The target is an H-NS histone family protein from Burkholderiaceae, or possibly one domain of it.

Target sequence: MATYRQLSAQLERLQQKIDKEREKAIADAIAEIRAKIDEYDITPEELGFRPAGSGAAAAATKPKRTLPPKYLNPKTGETWSGRGRAPAWLGKNRGRFLIKD

The site lies toward its C-terminus, where proline-containing loops, short strands and a helical turn lead into a charged tail. The binder is an antibody Fv.

Starting design: VH: EVQLQESGPSLVKPSQTLSLTCSVTGDSVGEGWFSWIRKFPGNKLEYMGYIDFEGETLYHPSLKSRISITRDTSKNQYYLQLNSVTTEDTATYYCASIQSMVWGAGTTVTVSS VL: DIVLTQSPATLSVTPGDSVSLSCRASQSISNKLHWYQQKSHESPRLLIKYATYRASGIPSRFSGSGSGTDFTLSINSVETEDFGMYFCQQINNPLQTFGGGTKLEIK

Folding the sequences together gives this model.
């Protein structure tokens, strides 16, 4: 009877440790994944999520997993890949800044 | 496809004005960014300047007192004027599209008496 | 002004050789460098844009590498149509500049 209670308490403590270690492992994995996404500029589409506007789909198979710049401002030399928030210098008519190759 | 073609005189006398035309097909001069570039004897390239879709220009500082880049969007052409030329302006002159990175074949201009 | 220094000035090679051409910038230009080929009496032809991206229609034997200040154009197994001049161009600021060129010639 005391042995049963002792084993039950040990199991509960071990389960709690397992849960904590699992949470930590998941958090560490997420942090590593985010770091690699930032390092290599990986798109959601390359990870298998539904694309919102990939641009150069054929270019997405390149070893770097980066896209060439899509827009250029010749007055500043600034470029934009087409991903994320659009820069203010694009205005309404983006075609005037499009890289055409 | 974008194509650019330079035209103008092949010989200009010192102190005269060099005037060149770039004719553009496959793109609109009024909607993009277009430049002039020259190649000197000895293969040195110099970026002379550009004209943008608003008609605004940027010029190489060493040329700013002598250069003018203009356009005629109805003819789909843009132009180079270089005043008070010397023999040091002898070069092959290219027009180019900044957005497509396409150049014309170039026109050789000799400045000589 | 951003100075681009190309080396060597001349490369003499036999078709089938592999070569590397250097372009070095006087300050960082990130990836804002283009490579062009120019054959006698022709317009310059874009080979590589933004340091590493082959332009449309360019054979896979051409590749670009580098960023910042040190850039390389590589030609794997040179073909007879590859002989000519090669220029780098920086587009990091509005006043663009060019390298002095490398002449690729038959040995």
């Amino acid at each position: 009877m005391a042995t049963y209670r002792q084993l039950s308490a040990q199991l509960e403590r071990l389960q709690q440790k397992i849960d904590k270690e699992r949470e930590k492992a998941i958090a560490d994995a997420i942090a590593e994944i985010r770091a690699k996404i930032d390092e290599y500029d990986i798109t959601p589409e390359e990870l298998g999520f539904r694309p919102a506007g990939s641009g150069a789909a054929a270019a997405a198979t390149k070893p770097k997993r980066t896209l060439p710049p899509k827009y250029l401002n010749p007055k500043t030399g600034e470029t934009w890949s087409g991903r994320g928030r659009a820069p203010a210098w694009l205005g309404k008519n983006r075609g005037r800044f499009l890289i055409k190759d | 496809e974008v194509q650019l073609q330079e035209s103008g005189p092949s010989l200009v006398k010192p102190s005269q004005t060099l005037s060149l035309t770039c004719s553009v097909t496959g793109d609109s001069v009024g909607e993009g960014w277009f430049s002039w570039i020259r190649k000197f004897p000895g293969n040195k390239l110099e970026y002379m300047g550009y004209i943008d879709f608003e008609g605004e220009t940027l010029y190489h500082p060493s040329l700013k007192s002598r250069i003018s880049i203009t356009r005629d969007t109805s003819k789909n052409q843009y132009y180079l004027q270089l005043n008070s030329v010397t023999t040091e302006d002898t070069a092959t002159y290219y027009c180019a599209s900044i957005q497509s990175m396409v150049w014309g074949a170039g026109t050789t201009v000799t400045v000589s008496s | 002004d951003i100075v681009l220094t190309q080396s060597p000035a001349t490369l003499s090679v036999t078709p089938g050789d592999s070569v590397s051409l250097s372009c070095r910038a006087s300050q960082s230009i990130s990836n804002k460098l283009h490579w062009y080929q120019q054959k006698s009496h022709e317009s310059p032809r874009l080979l590589i844009k933004y340091a590493t991206y082959r332009a449309s229609g360019i054979p896979s034997r051409f590749s670009g590498s580098g960023s910042g200040t040190d850039f390389t154009l590589s030609i794997n197994s040179v073909e007879t149509e590859d002989f000519g001049m090669y220029f780098c161009q920086q587009i990091n600021n509005p006043l663009q500049t060019f390298g002095g060129g490398t002449k690729l010639e038959i040995k």

All structures and binding effects here come from computation, not experiment. Binder residues are marked HC (heavy chain) or LC (light chain), numbered sequentially along each chain; unmarked residues belong to the target. Each variant is built on, and compared with, the template, the best design so far.

## Variant 1

Aspartate replaces both HC Tyr50, which grazes Pro74 and Lys75, and HC Glu54, which forms a salt bridge with Lys75. Arginine replaces LC Tyr53, which packs against Leu67 and Pro68. The variant scores far below the template, with no reliable pose. New charges beside nonpolar residues may be costly.

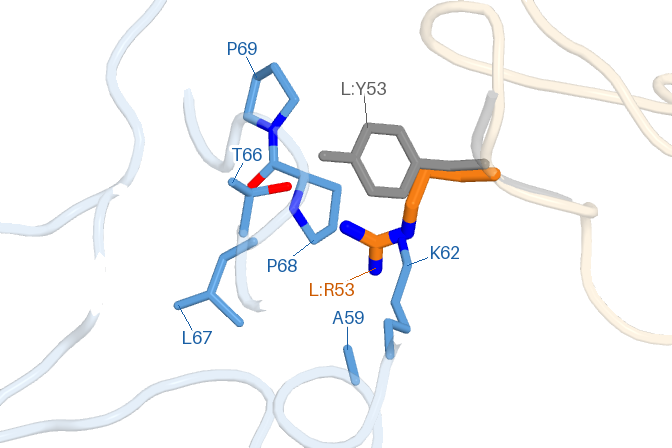
Arginine in place of LC Tyr53 near Leu67 and Pro68, overlaid on the template pose, with the old side chain gray, the new orange and target residues blue. Dashes in these pictures mark polar contacts in a single prediction; the text counts only contacts that most of the models share.

## Variant 2

Glutamate replaces HC Asp27, a salt-bridge partner of Lys100. Methionine replaces HC Trp33, which packs against Pro74, Lys75 and Phe97 and hydrogen-bonds to the Arg96 backbone. Tyrosine replaces HC Gln99, which hydrogen-bonds to the backbone of Gly95, Arg96, Leu98 and Lys100. The combination is computed to be strongly unfavorable, and its placement is uncertain. Methionine lacks the indole NH, and tyrosine is unlikely to reproduce the amide's bonds.

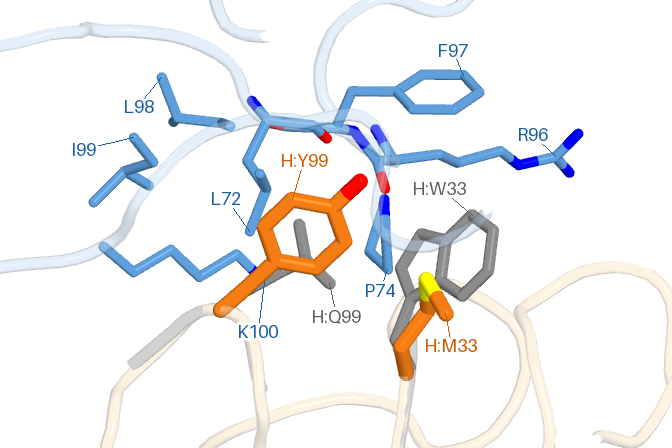
Tyrosine at HC 99 and methionine at HC 33, overlaid on the template pose near Pro74, Arg96 and Phe97.

## Variant 3

Aspartate replaces HC Phe53, which lies against Arg96 and Phe97. Methionine replaces LC Tyr53, beside Leu67 and Pro68, and histidine replaces LC Ile91, at the edge of Leu72 and Gly77. This design falls far below the template and has no dependable pose. Aspartate could pair with arginine, but probably cannot replace a ring's packing.

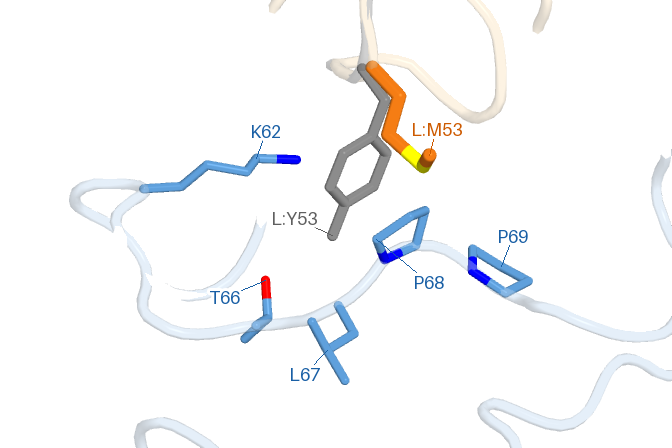
Methionine at LC 53, overlaid on the template pose near Leu67 and Pro68.

## Variant 4

Asparagine replaces the backbone-binding HC Gln99. Phenylalanine replaces LC Asn92, which brushes Thr76 and Gly77, and glycine replaces LC Pro94, which rests on Lys75. The set is computed to be unfavorable, leaving the pose unresolved. Asparagine keeps the amide but, one carbon shorter, may not reach the same partners.

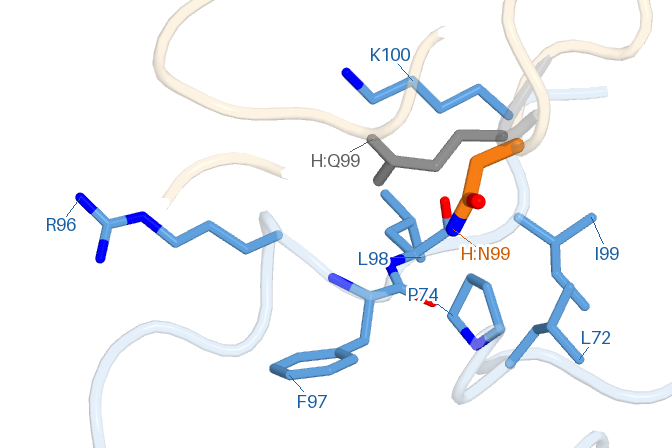
Asparagine at HC 99, overlaid on the template pose near Arg96, Leu98 and Lys100.

## Variant 5

Tyrosine replaces LC Lys32, a hydrogen-bond donor to the Gly77 backbone. Aspartate replaces LC Thr52, which has no steady contact, and asparagine replaces LC Ala55, marginally touching Asp101. The variant scores below the template, without a trustworthy pose. A rigid ring may not reach Gly77 as flexible lysine does.

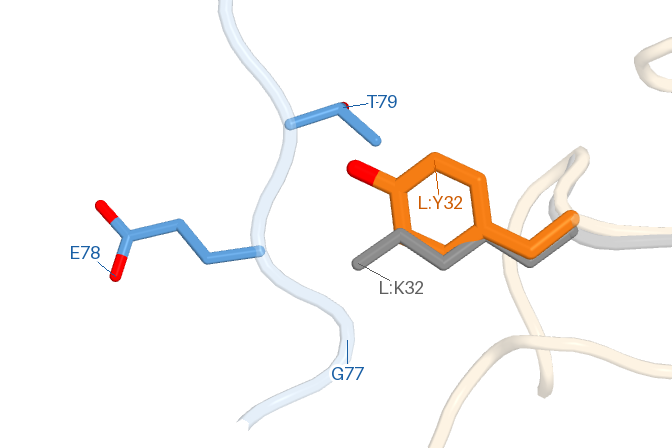
Tyrosine at LC 32, overlaid on the template pose near Gly77, Glu78 and Thr79.

## Variant 6

Glutamate replaces HC Tyr50, at the fringe of Pro74 and Lys75; isoleucine replaces the hydrogen-bonding HC Gln99; and threonine replaces LC Tyr53, against Leu67 and Pro68. Together they are computed to be very unfavorable, and no clear pose emerges. Isoleucine's side chain cannot hydrogen-bond, which plausibly contributes.

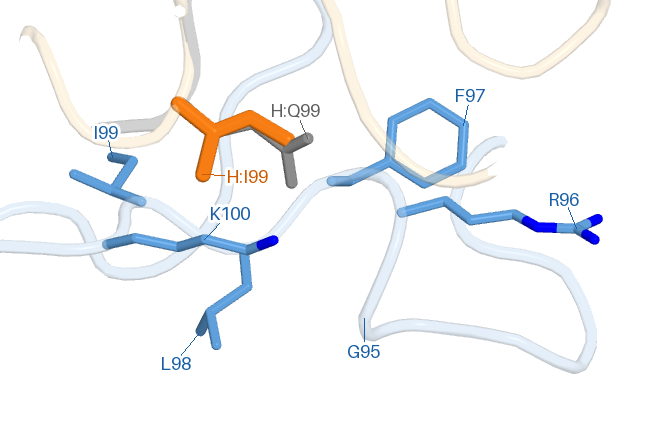
Isoleucine at HC 99, overlaid on the template pose near Gly95, Arg96 and Leu98.

## Variant 7

Threonine replaces LC Ser56, which grazes Asp101; valine replaces LC Ile91, which grazes Leu72 and Gly77; and glycine replaces LC Pro94, against Lys75. The variant scores far above the template and becomes the new one, carrying all three mutations forward.

LC Gly94 makes a backbone-to-backbone hydrogen bond with Lys75, while LC Thr56 and LC Val91 remain peripheral. LC Tyr53 gains packing on Pro69, and HC Glu54 loses its salt bridge. Unlike proline, glycine has a backbone NH and considerable freedom, which may let the loop fit Lys75. It also appeared in variant 4, however, so it does not ensure a gain.

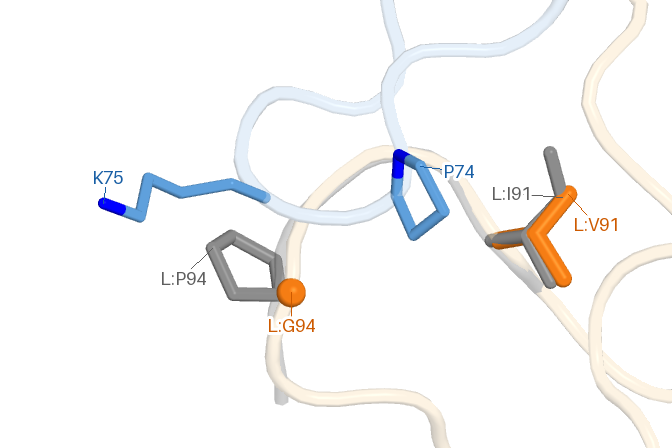
Glycine at LC 94 and valine at LC 91 with Pro74 and Lys75, the old binder overlaid on the new pose.

## Variant 8

Tyrosine replaces both HC Glu31, which bonds to Asn93 and pairs with Arg96, and LC Lys49, which pairs with Asp101. Aspartate replaces the backbone-binding HC Gln99. The computed effect is strongly unfavorable, with no settled pose. Two salt bridges are forfeited, and a carboxylate cannot donate hydrogen bonds to backbone carbonyls.

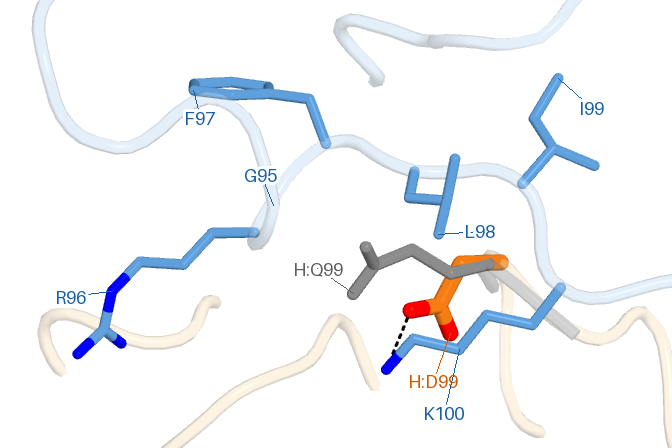
Aspartate at HC 99 near Gly95, Arg96 and Leu98.

## Variant 9

Tyrosine replaces HC Trp33, against Pro74, Lys75 and Phe97. Arginine replaces LC Tyr53, now bonded to the Thr66 backbone and packed on Pro68 and Pro69. Serine replaces LC Asn92, near Thr76 and Gly77. The result scores far below the template and cannot be placed reliably. Reduced packing on both proline-containing loops is one possible cause.

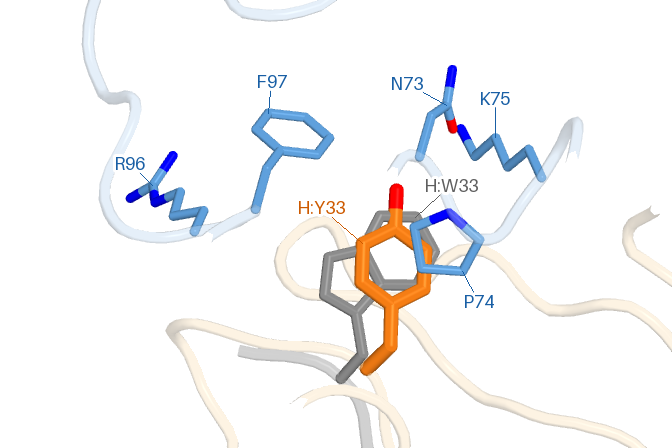
Tyrosine at HC 33 near Pro74, Lys75 and Phe97.

## Variant 10

Leucine replaces HC Gln99, the partner of the Gly95, Arg96 and Leu98 backbone. Serine replaces LC Thr56 and phenylalanine replaces LC Asn92, which lightly touch Asp101 and the Thr76 loop, respectively. The trio is computed to be highly unfavorable.

HC Leu99 packs against Leu72, Phe97 and Leu98 and keeps the main-chain bond to Lys100, but the other three hydrogen bonds vanish. The new LC side chains stay peripheral, and the LC Gly94 bond and the packing of LC Tyr53 on Pro69 are lost. Nonpolar contact apparently does not compensate for unpaired backbone groups.

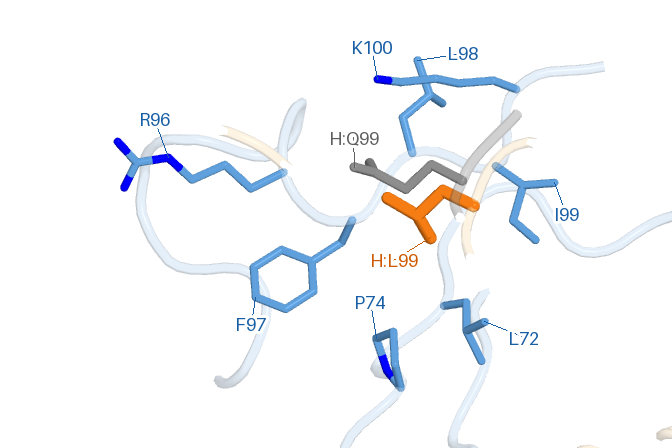
Leucine at HC 99 near Leu72, Phe97 and Leu98.

## Variant 11

Leucine replaces HC Phe53, against Arg96 and Phe97. Arginine replaces LC Thr56, near Asp101, and serine replaces LC Asn93, which skims Pro74 through Gly77. The variant scores far below the template; its pose is indeterminate. Leucine preserves hydrophobicity but may miss the flat aromatic face.

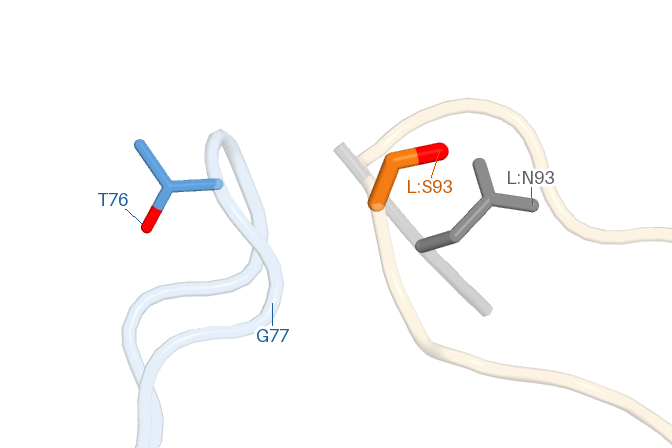
Serine at LC 93 near Thr76 and Gly77.

## Variant 12

Tryptophan replaces HC Phe53, against Arg96 and Phe97. Asparagine replaces HC Ser100, which brushes Lys100 and Asp101, and arginine replaces LC Asn93, along the Lys75 loop. These mutations are computed to be strongly unfavorable.

HC Trp53 keeps Arg96 but loses Phe97. HC Asn100 packs on Lys100, LC Arg93 packs on Thr76, and LC Gly94 gains a backbone bond to Pro74. The lost aromatic contact may matter, but the contacts do not explain so large a decline.

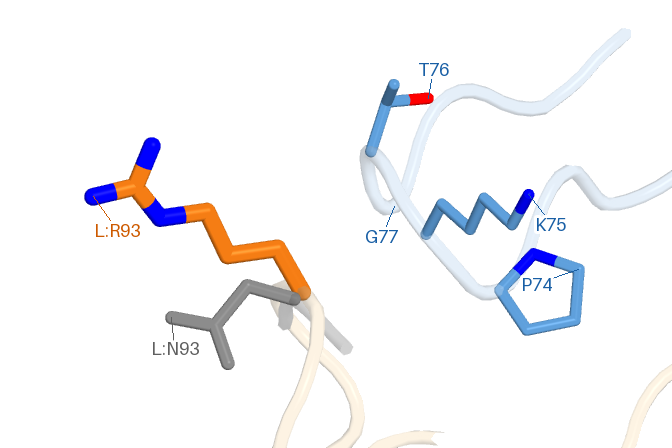
Arginine at LC 93 near Lys75 and Thr76.

## Variant 13

Isoleucine replaces HC Phe53, against Arg96 and Phe97; arginine replaces LC Lys49, paired with Asp101; and glycine replaces LC Asn92, near Thr76 and Gly77. The design lands far below the template, with no credible pose. The positive charge is conserved, so altered shape or loop flexibility may be responsible.

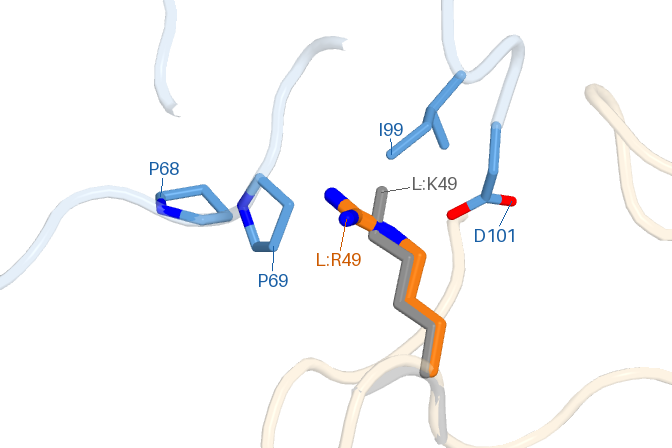
Arginine at LC 49, overlaid on the template pose near Ile99 and Asp101.

## Variant 14

Isoleucine replaces HC Ser100, near Lys100 and Asp101, and methionine replaces LC Asn31, which grazes Pro69. Asparagine replaces LC Tyr50, which packs against Pro69, Thr79 and Ile99. The combination is computed to be very unfavorable and yields no firm pose. Small, polar asparagine probably leaves that largely nonpolar patch uncovered.

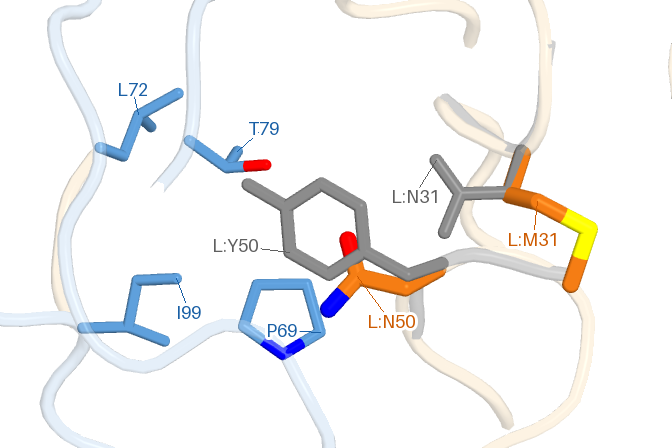
Asparagine at LC 50 and methionine at LC 31, overlaid on the template pose near Pro69, Thr79 and Ile99.

## Variant 15

Tyrosine replaces LC Lys49, the salt-bridge partner of Asp101. Isoleucine replaces LC Tyr53, which contacts Thr66, Pro68 and Pro69, and serine replaces LC Ala55, at the edge of Asp101. The set is computed to be favorable, and all three mutations pass into the new template.

LC Tyr49 packs against and hydrogen-bonds to Asp101, which also gains bonds from LC Ser55 and LC Thr56. LC Ile53 retains only Pro68. Several neutral donors seem to suit this terminal acid better than one lysine, though no mutation is tested alone.

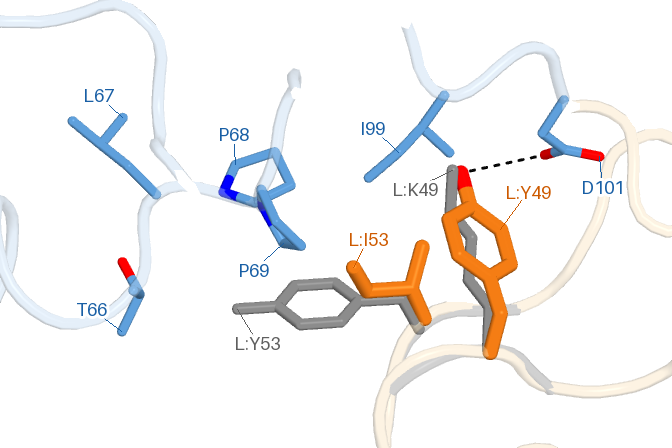
Isoleucine at LC 53 and tyrosine at LC 49 near Pro68 and Asp101.

## Variant 16

Tyrosine replaces HC Trp33 and leucine replaces HC Gln99, both of which hydrogen-bond to the Arg96 backbone. Lysine replaces LC Tyr49, against Asp101. The variant scores far below the template.

HC Tyr33 keeps Pro74 and Phe97 but loses Lys75 and Arg96. HC Leu99 packs on Leu72 and Phe97, retaining only its main-chain bond, and LC Lys49 bonds to the Asp101 backbone. LC Thr56 releases Asp101, and HC Glu31 releases Asn93. Hydrogen bonds lost on both chains likely explain the drop.

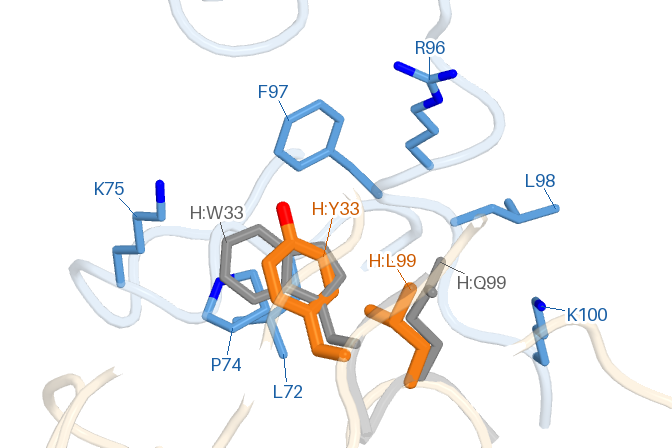
Leucine at HC 99 and tyrosine at HC 33 near Pro74, Arg96 and Phe97.

## Variant 17

Isoleucine replaces HC Tyr50, which skims Pro74 and Lys75; phenylalanine replaces HC Ile98, against Pro74; and arginine replaces LC Ser55, bonded to Asp101. The net effect is computed to be unfavorable.

HC Ile50 grazes only Pro74, while HC Phe98 adds packing on Leu72. Salt bridges form from LC Arg55 to Asp101 and from HC Asp52 to Lys75, but HC Glu31 loses Asn93. These contacts offer no clear explanation; exposed ion pairs may gain little over hydration.

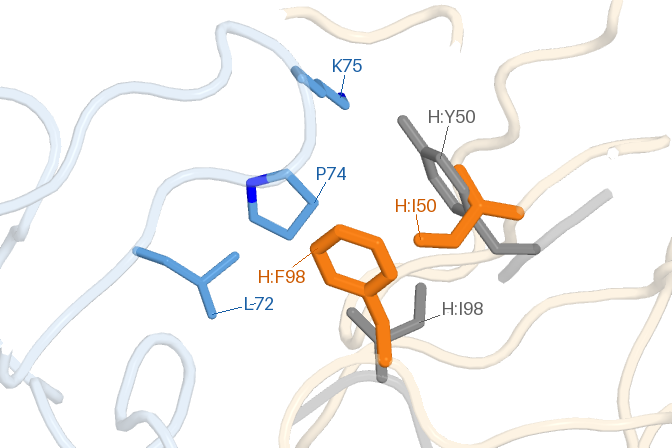
Phenylalanine at HC 98 and isoleucine at HC 50 near Leu72, Pro74 and Lys75.

## Variant 18

Leucine replaces HC Trp33 and arginine replaces HC Gln99, both backbone partners of Arg96. Isoleucine replaces LC Tyr49, bonded to Asp101. This variant scores far below the template, without a convincing pose. Two hydrogen-bond donors disappear, and the added arginine may be repelled by Arg96 and Lys100.

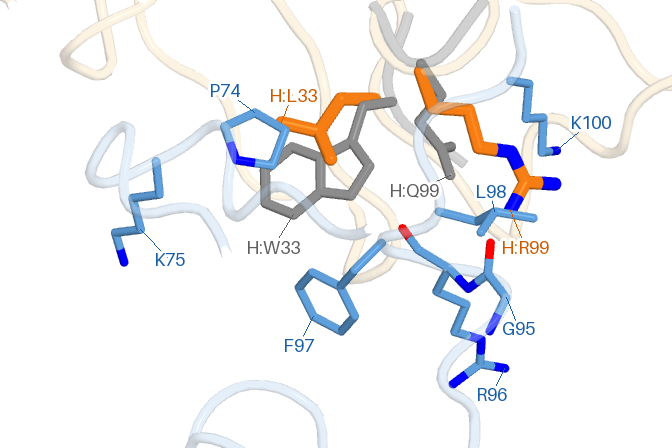
Arginine at HC 99 and leucine at HC 33, overlaid on the template pose near Arg96, Phe97 and Lys100.

## What the predictions favor

The best design is variant 15, which scores far above the start and has a moderately confident predicted interface. Its changes all lie in the light chain: LC Tyr49, Ile53, Ser55, Thr56, Val91 and Gly94.

Final design: VH: EVQLQESGPSLVKPSQTLSLTCSVTGDSVGEGWFSWIRKFPGNKLEYMGYIDFEGETLYHPSLKSRISITRDTSKNQYYLQLNSVTTEDTATYYCASIQSMVWGAGTTVTVSS VL: DIVLTQSPATLSVTPGDSVSLSCRASQSISNKLHWYQQKSHESPRLLIYYATIRSTGIPSRFSGSGSGTDFTLSINSVETEDFGMYFCQQVNNGLQTFGGGTKLEIK

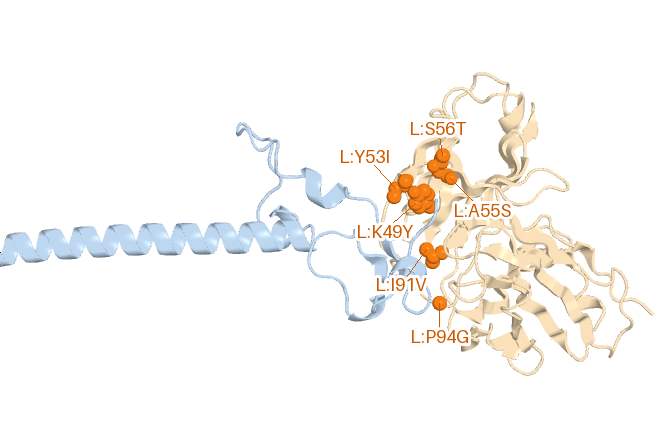
The final complex, with the target pale blue, the binder pale orange and side chains that differ from the start as orange spheres.

The predictions favor an amide of glutamine's length at HC 99 to pair with the backbone of Gly95, Arg96 and Leu98. They favor aromatic cover from HC Trp33 on Pro74, Lys75 and Phe97, from HC Phe53 on Arg96 and Phe97, and from LC Tyr50 on Pro69, Thr79 and Ile99. Isoleucines at HC 98 and LC 53 add nonpolar contact with Pro74 and Pro68.

Around this core, acidic HC Asp27 and HC Glu31 meet Lys100 and Arg96, while LC Lys32 and flexible LC Gly94 bond to the backbone of Gly77 and Lys75. Asp101 is best served by hydroxyl groups at LC 49, 55 and 56.

The changes to avoid are replacing HC Gln99 or the three aromatic anchors, even conservatively, and trading hydrogen bonds for bulk or extra charge. Because the mutations always come in threes, these preferences are inferred from patterns rather than established one residue at a time.